# Antibody side chains against a BrnT family toxin

Our target is a bacterial BrnT family toxin: MRKHGVDFADAATIFDDPLAVTVPDEGTEESRFVTIGSDAQARVLVVVYVWRDVRIRIISARRASRSEWRQYEG

We start from this Fv, its heavy (HC) and light (LC) chains each numbered sequentially: VH: QVQLVQSGSEVKKPGASVKVSCKASGYNFILYPISWVRQAPGQGLEWMGWINPMIGKTKYGNNLQGRVTVTTDTSTATAYMEVRSLTSDDTAVYYCARHDAEVGGESLSVWGQGTLVTVSS VL: DVVMTQSPLSLPVTLGQPASISCRSSQSFVDSDGNTYLNWFQQRPGQSPRRLIYKASTRASGVPDRFSGSGSGTTFTLKISRVEAEDVGIYYCMQGSHGQITFGQGTKVEIK

In silico complex, binder last:
């Protein structure tokens, strides 16, 4: 019965995870990226964001799927 | 724990180039842009440029365009700044500083210890 | 470019008294997200700059609450409610709109 959004302030804490994995997201926006990492609550999240020069703007955040969790753990 | 450690002081002659390194530790290097800022003796701070290592984008201060190149080596978590065609006006302490990558990442939250570059005949 | 002008450039202060530093921009630099990315830094003698305030009024972690920032539009103020001996140094405002970073000239705070 849970929904899918994650508070963006909580999601931003994944950028402190030294094990976070980042890949480009080949969508309609060329500067879009996806980072998979552990937040401050030890949840593994998938965060989609863009760079505007030196600033990050989060577009979406969700909990990782089971397969994404396995890929994060390696 | 987040730390930026710069290379040691240098003495150069006019016309030479200098390349200063900035070794980052304690955080994910690719996620945080780096700026370079210099300070001539008795003077204020002057922004030289930044590099965003994730997207490879750079931007430079208007008065330094053409003589300054900033780069990174992500495998060693190191940023570099090079000034070419040095004159005595380039004598300064050179700082690297890390941007916040979170919302509002135009703030410079962590600074290196500075590198004195002296340009004299 | 946005020019940042500080006043005063030299500020002799008395321990325990308030101090105020002004920073004025040549034009408004409100971001498209509605925020104004105005920063204040402290540089103690012989040290690297240290961040005090970001986003005009947000105090950085570990900065004493005697430091506060305020302002909007083109005029910004850093206040020290009660000056301590460790507050001696040079204070800089900074903005980074349009991907260009500019500093004010600095304000030297010293004990009289």
């Amino acid at each position: 019965m849970r929904k899918h959004g994650v508070d963006f302030a909580d999601a931003a804490t994944i950028f402190d995870d030294p094990l976070a994995v980042t890949v480009p997201d080949e969508g309609t926006e060329e500067s879009r990226f996806v980072t998979i990492g552990s937040d401050a609550q030890a949840r593994v999240l998938v965060v989609v964001y863009v760079w505007r020069d030196v600033r990050i703007r989060i577009i979406s955040a969700r909990r990782a799927s089971r397969s994404e969790w396995r890929q994060y753990e390696g | 724990q987040v730390q930026l450690v710069q290379s040691g002081s240098e003495v150069k002659k006019p016309g030479a180039s200098v390349k200063v390194s900035c070794k980052a530790s304690g955080y994910n290097f690719i996620l945080y842009p780096i700026s370079w800022v210099r300070q001539a003796p008795g003077q204020g701070l002057e922004w030289m440029g930044w590099i965003n290592p994730m997207i490879g984008k750079t931007k430079y201060g208007n008065n330094l365009q053409g003589r300054v190149t900033v780069t990174t080596d992500t495998s060693t978590a190191t940023a570099y700044m090079e000034v070419r065609s040095l004159t005595s006006d380039d004598t300064a302490v050179y700082y690297c500083a890390r941007h916040d990558a979170e919302v509002g990442g135009e703030s410079l939250s962590v600074w290196g210890q500075g590198t004195l570059v002296t340009v004299s005949s | 470019d946005v020019v940042m002008t500080q006043s005063p450039l030299s500020l002799p202060v008395t321990l325990g008294q308030p101090a105020s530093i002004s920073c004025r921009s040549s034009q408004s630099f409100v971001d498209s997200d509605g925020n104004t990315y105005l920063n204040w830094f402290q540089q103690r003698p012989g040290q690297s700059p240290r961040r005090l305030i970001y986003k005009a009024s947000t105090r950085a972690s570990g900065v004493p609450d005697r430091f506060s920032g305020s302002g909007s539009g083109t005029t910004f103020t850093l206040k020290i409610s009660r000056v301590e001996a460790e507050d001696v140094g040079i204070y800089y405002c900074m903005q980074g709109s349009h991907g260009q970073i500019t500093f004010g000239q600095g304000t030297k705070v010293e004990i009289k």

Every structure and binding effect here is a computed prediction rather than a measurement.

## HC P to I at position 33, G to R at position 105

Against the starting baseline, this design is a large predicted loss. HC P33 originally rests against target W51 and V54, while HC G105 grazes V54 and R55. The altered antibody cannot be placed reliably, so contacts offer no explanation.

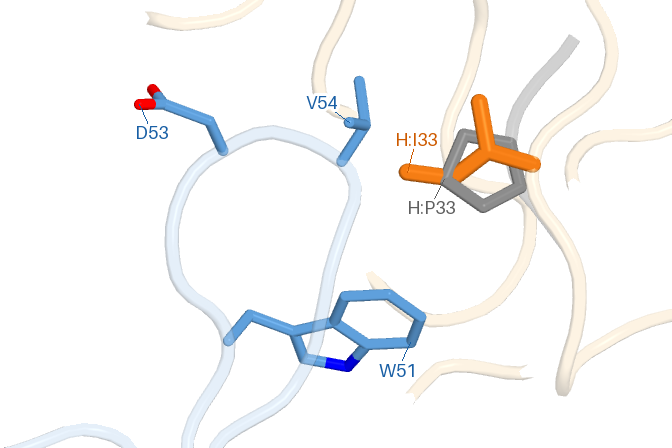
HC P to I at position 33 near target W51, D53 and V54, with the old side chain gray, the new orange and the target blue. Dashes in these pictures mark polar contacts in a single prediction; the text counts only contacts that most of the models share.

## HC G to W at position 105; LC D to W at position 31

We expect a weaker binder. HC W105 spreads across target W51, V54, R55 and I56, but LC W31 trades a salt bridge with target R55 for packing. Added surface may not repay the missing charge pair.

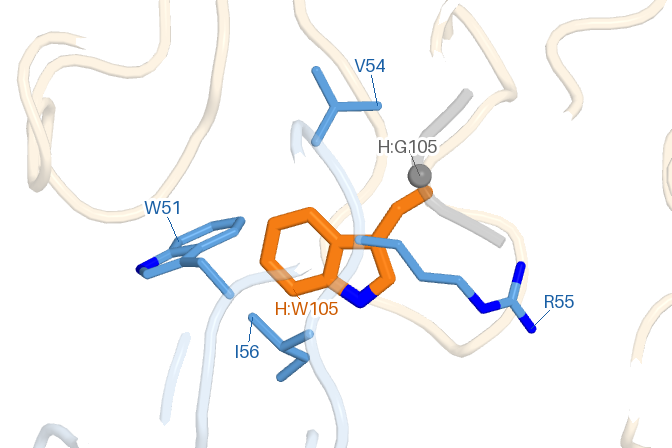
HC G to W at position 105, with target W51, V54, R55 and I56.

## HC N to I at position 52, E to W at position 106

These changes are predicted to be tolerated, and the baseline stays. HC I52 still meets target W51 but loses a hydrogen bond to the D53 backbone. HC W106 exchanges a salt bridge with target R55 for packing against D53 and V54. Perhaps the trades cancel.

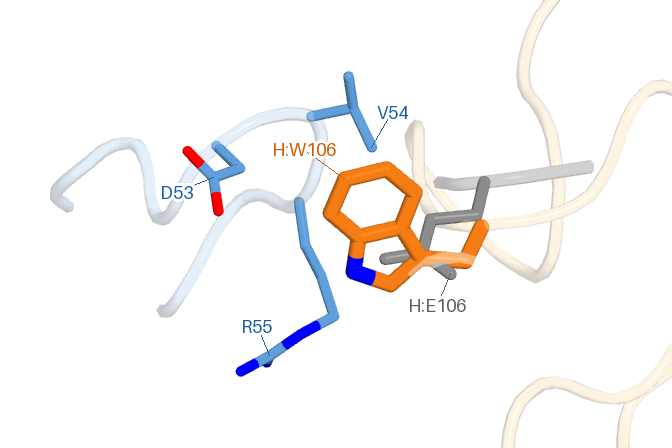
HC E to W at position 106, with target D53, V54 and R55.

## HC Y to M at position 32, W to M at position 50

This pair is expected to reduce affinity sharply. In the baseline, HC Y32 hydrogen-bonds to target D16 and the F15 backbone, and HC W50 covers target D53 and V54. Methionine offers neither hydroxyl nor ring, though the new complex is too uncertain to interpret.

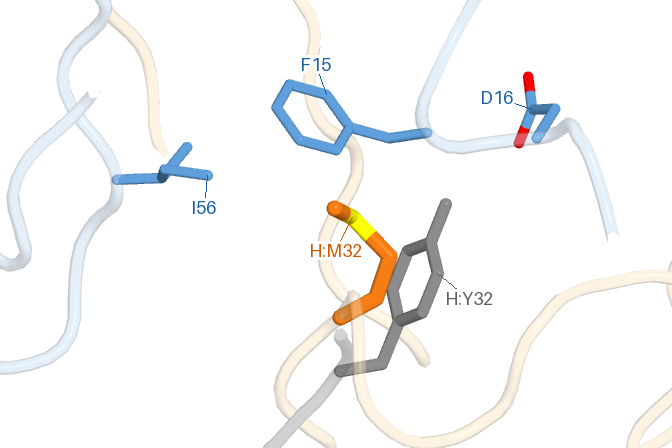
HC Y to M at position 32, with target F15, D16 and I56.

## HC M to Q at position 54, H to F at position 99

Here we have a predicted gain, and both changes enter the baseline. HC M54 lies against target T22, F33, Y49 and W51. Glutamine keeps aromatic packing and adds hydrogen bonds to Y49 and W51, whose rings carry polar groups. HC F99 touches target V54 as histidine does, perhaps suiting that nonpolar neighbor better. Either change could be responsible.

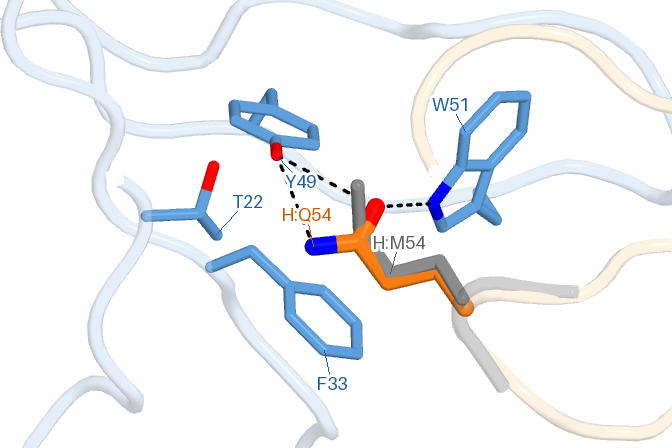
HC M to Q at position 54, with target T22, F33, Y49 and W51.

## HC P to G at position 33; LC D to N at position 31, Y to H at position 37, G to Y at position 99

The predicted loss is large. HC G33 gives up most of proline's contact with target W51 and V54, while LC N31 and H37 let go of target R55. LC Y99 gains packing across target D53, V54 and R55, apparently too little to compensate.

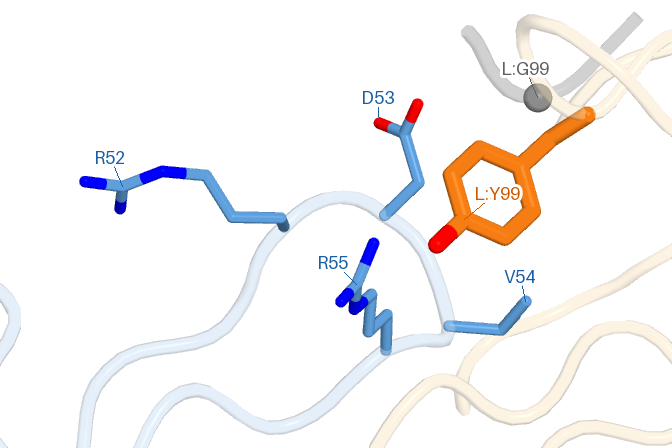
LC G to Y at position 99, with target R52, D53, V54 and R55.

## HC A to T at position 101; LC H to N at position 98

This design is expected to be a stronger binder and becomes the baseline. Where HC A101 meets only target I56, branched threonine also reaches F15 and W51. LC position 98 just brushes target D53 either way, making threonine the likelier contributor, although it is not tested alone.

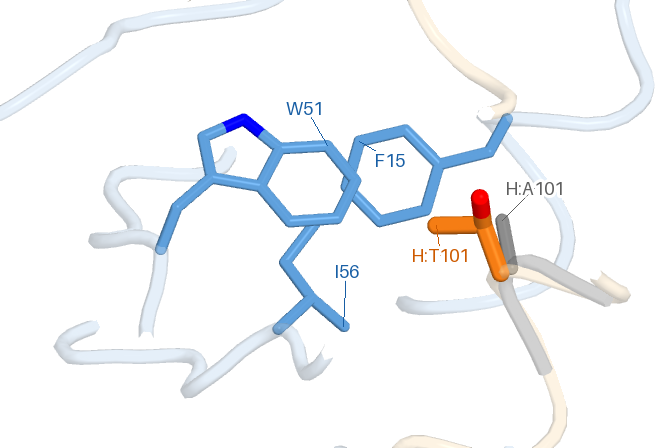
HC A to T at position 101, with target F15, W51 and I56.

## HC L to M at position 31, W to Q at position 50, T to S at position 101; LC D to H at position 31

Together these are predicted to be very damaging. HC M31 extends beyond target F15 to Y49 and I56, but the smaller HC Q50 and S101 merely skim target V54. LC H31 hydrogen-bonds to target R55, replacing salt bridges to R55 and R57. Lost packing and charge pairing plausibly dominate.

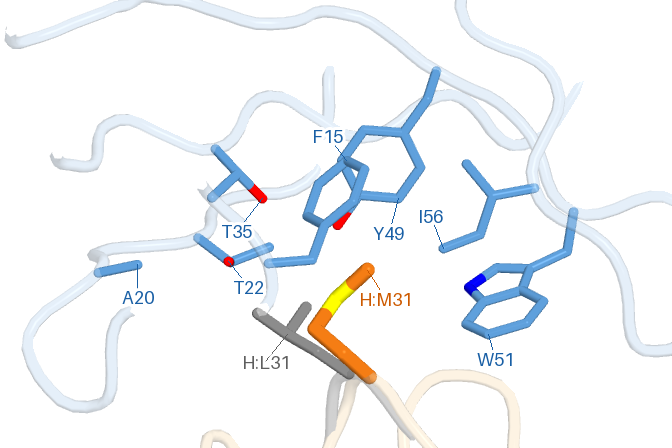
HC L to M at position 31, with target residues including F15, Y49 and I56.

## HC P to L at position 33, E to T at position 106

Expect a much weaker binder. HC L33 retains contact with target W51 and V54, but HC T106 loses glutamate's packing and its salt bridge to target R55. Since an earlier design tolerates losing that bridge, proline's rigid shape may matter too.

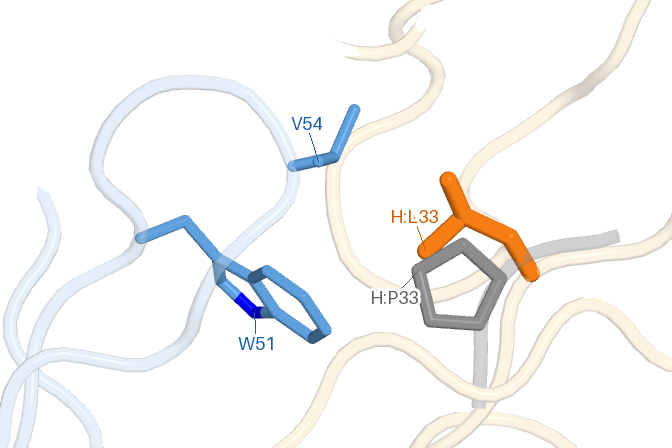
HC P to L at position 33, with target W51 and V54.

## HC L to E at position 31, Y to D at position 32

Predicted affinity falls steeply. HC E31 stays against target F15 and adds a hydrogen bond to T22, but HC D32 loses tyrosine's hold on target F15 and D16. Two new acids probably sit poorly beside a hydrophobic ring and another acid.

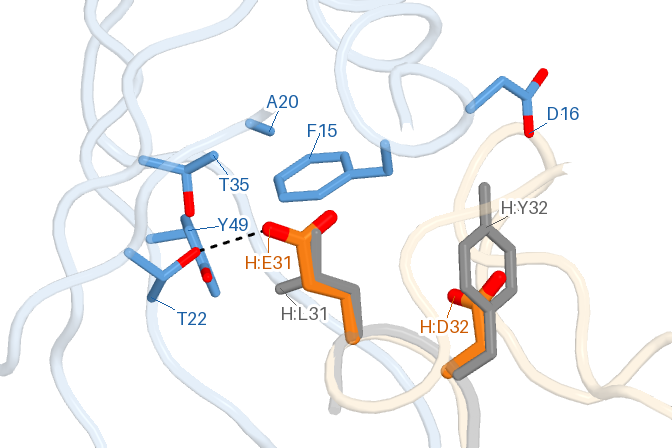
HC L to E at position 31 and Y to D at position 32, with target residues including F15, D16 and T22.

## HC N to L at position 28, G to D at position 105; LC D to Q at position 31, G to A at position 99

This combination is expected to reduce affinity. HC L28 swaps a hydrogen bond to the target A20 backbone for packing against P18 and A20. LC Q31 forfeits salt bridges to target R55 and R57, LC A99 leans on target D53, and HC D105 remains peripheral. The polar losses seem to outweigh the new packing.

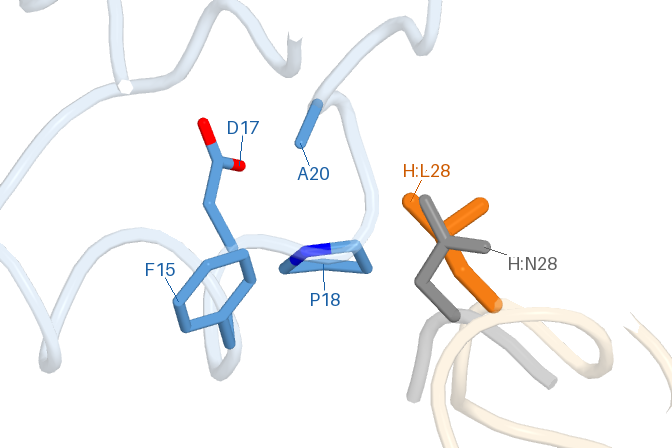
HC N to L at position 28, with target F15, D17, P18 and A20.

## HC Q to M at position 54, T to N at position 101

The result is a predicted loss. Restoring HC M54 removes the hydrogen bonds to target Y49 and W51. HC N101 gains a backbone hydrogen bond with target I56 but leaves F15. Either missing interaction could explain the decline.

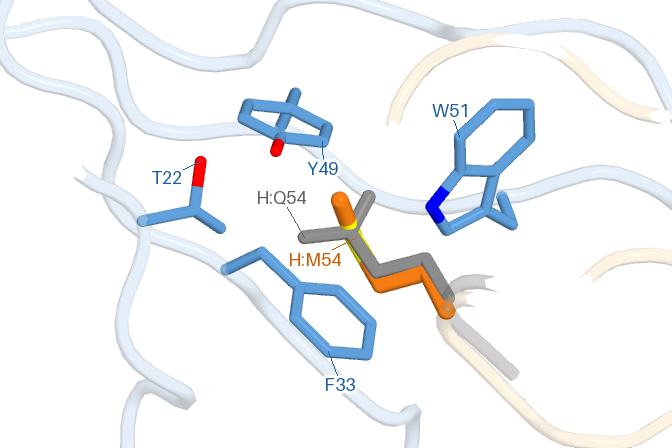
HC Q to M at position 54, with target T22, F33, Y49 and W51.

## HC N to Y at position 52; LC S to D at position 32

This pair is predicted to be severely damaging. Baseline HC N52 contacts target W51 and bonds to the D53 backbone, while LC S32 grazes target R52 and R57. Tyrosine might be too bulky, but without a dependable model of the complex we cannot tell.

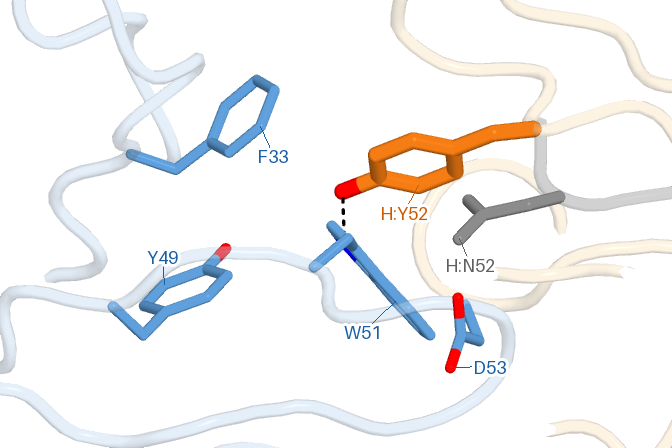
HC N to Y at position 52, with target F33, Y49, W51 and D53.

## HC L to M at position 31, G to Q at position 105; LC D to G at position 33, S to A at position 97

Binding is expected to weaken. HC M31 adds contact with target Y49, yet neighboring HC Y32 loses target F15, as in the other design with this methionine. LC G33 drops a salt bridge to target R57. Both losses may count, whereas HC position 105 and LC position 97 hardly engage before or after.

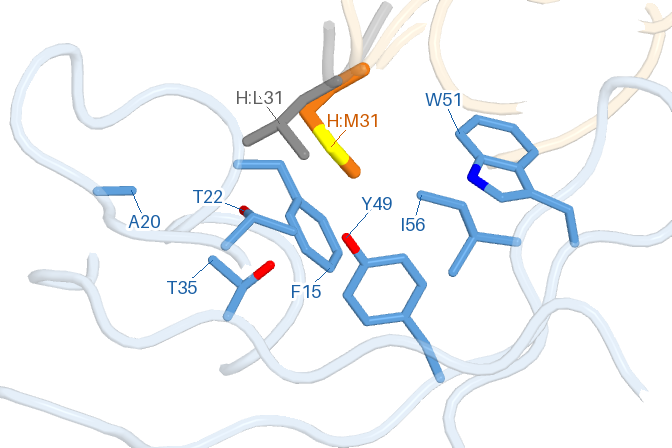
HC L to M at position 31, with target residues including F15, A20 and Y49.

## HC Y to H at position 32, I to T at position 55, D to R at position 100; LC G to D at position 96

These changes are expected to enhance affinity, and we keep them all. HC R100 forms a salt bridge with target D16, where aspartate has no lasting contact. LC D96 keeps its backbone hydrogen bond to target R55 and adds a salt bridge. HC H32 preserves the target F15 contacts, and HC T55 still meets target F33 and W51. Complementary charge is a plausible explanation, though no change is isolated.

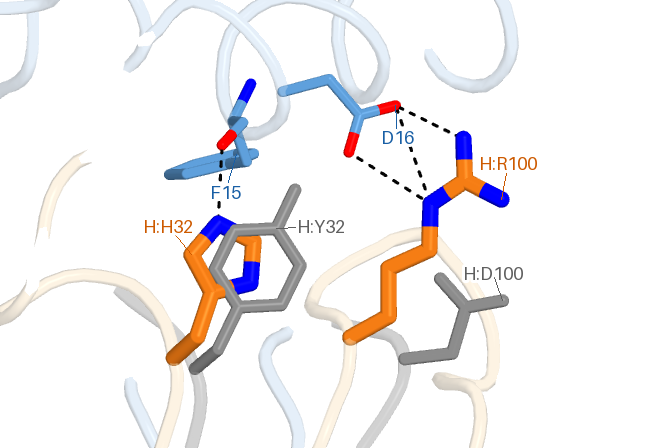
HC Y to H at position 32 and D to R at position 100, with target F15 and D16.

## What this target wants

That last design is the overall best, a large predicted gain over the start: VH: QVQLVQSGSEVKKPGASVKVSCKASGYNFILHPISWVRQAPGQGLEWMGWINPQTGKTKYGNNLQGRVTVTTDTSTATAYMEVRSLTSDDTAVYYCARFRTEVGGESLSVWGQGTLVTVSS VL: DVVMTQSPLSLPVTLGQPASISCRSSQSFVDSDGNTYLNWFQQRPGQSPRRLIYKASTRASGVPDRFSGSGSGTTFTLKISRVEAEDVGIYYCMQDSNGQITFGQGTKVEIK

It carries HC H32, Q54, T55, F99, R100 and T101, plus LC D96 and N98.

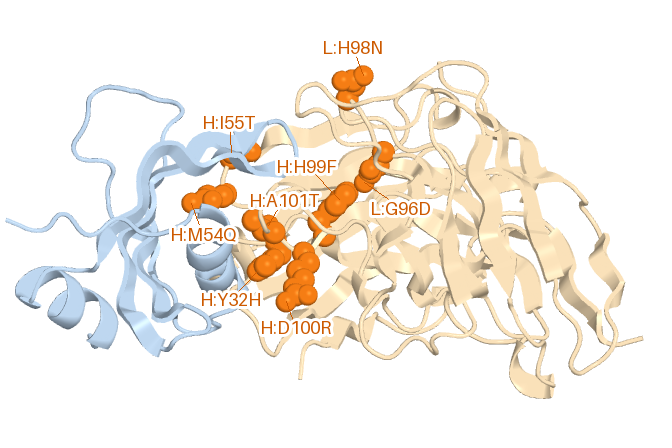
The final complex, with the target pale blue, the binder pale orange and changed side chains as orange spheres.

The predictions favor close packing around target F15, W51, V54 and I56, supplied by HC L31, P33, W50, F99 and T101, with a hydrogen-bonding ring at HC position 32. They favor amides at HC positions 28, 52 and 54, which bond to the target's backbone or aromatic side chains. Around this core they favor opposite charges: HC R100 for target D16, HC K57 and K59 for target D53, and LC D31 and D96 for the target's arginines.

They discourage replacing HC P33, W50 or G105, removing the ring at HC position 32, and neutralizing LC D31. Each warning rests on combined changes, but the recurring lesson is that extra packing seldom appears to repay the loss of established contacts.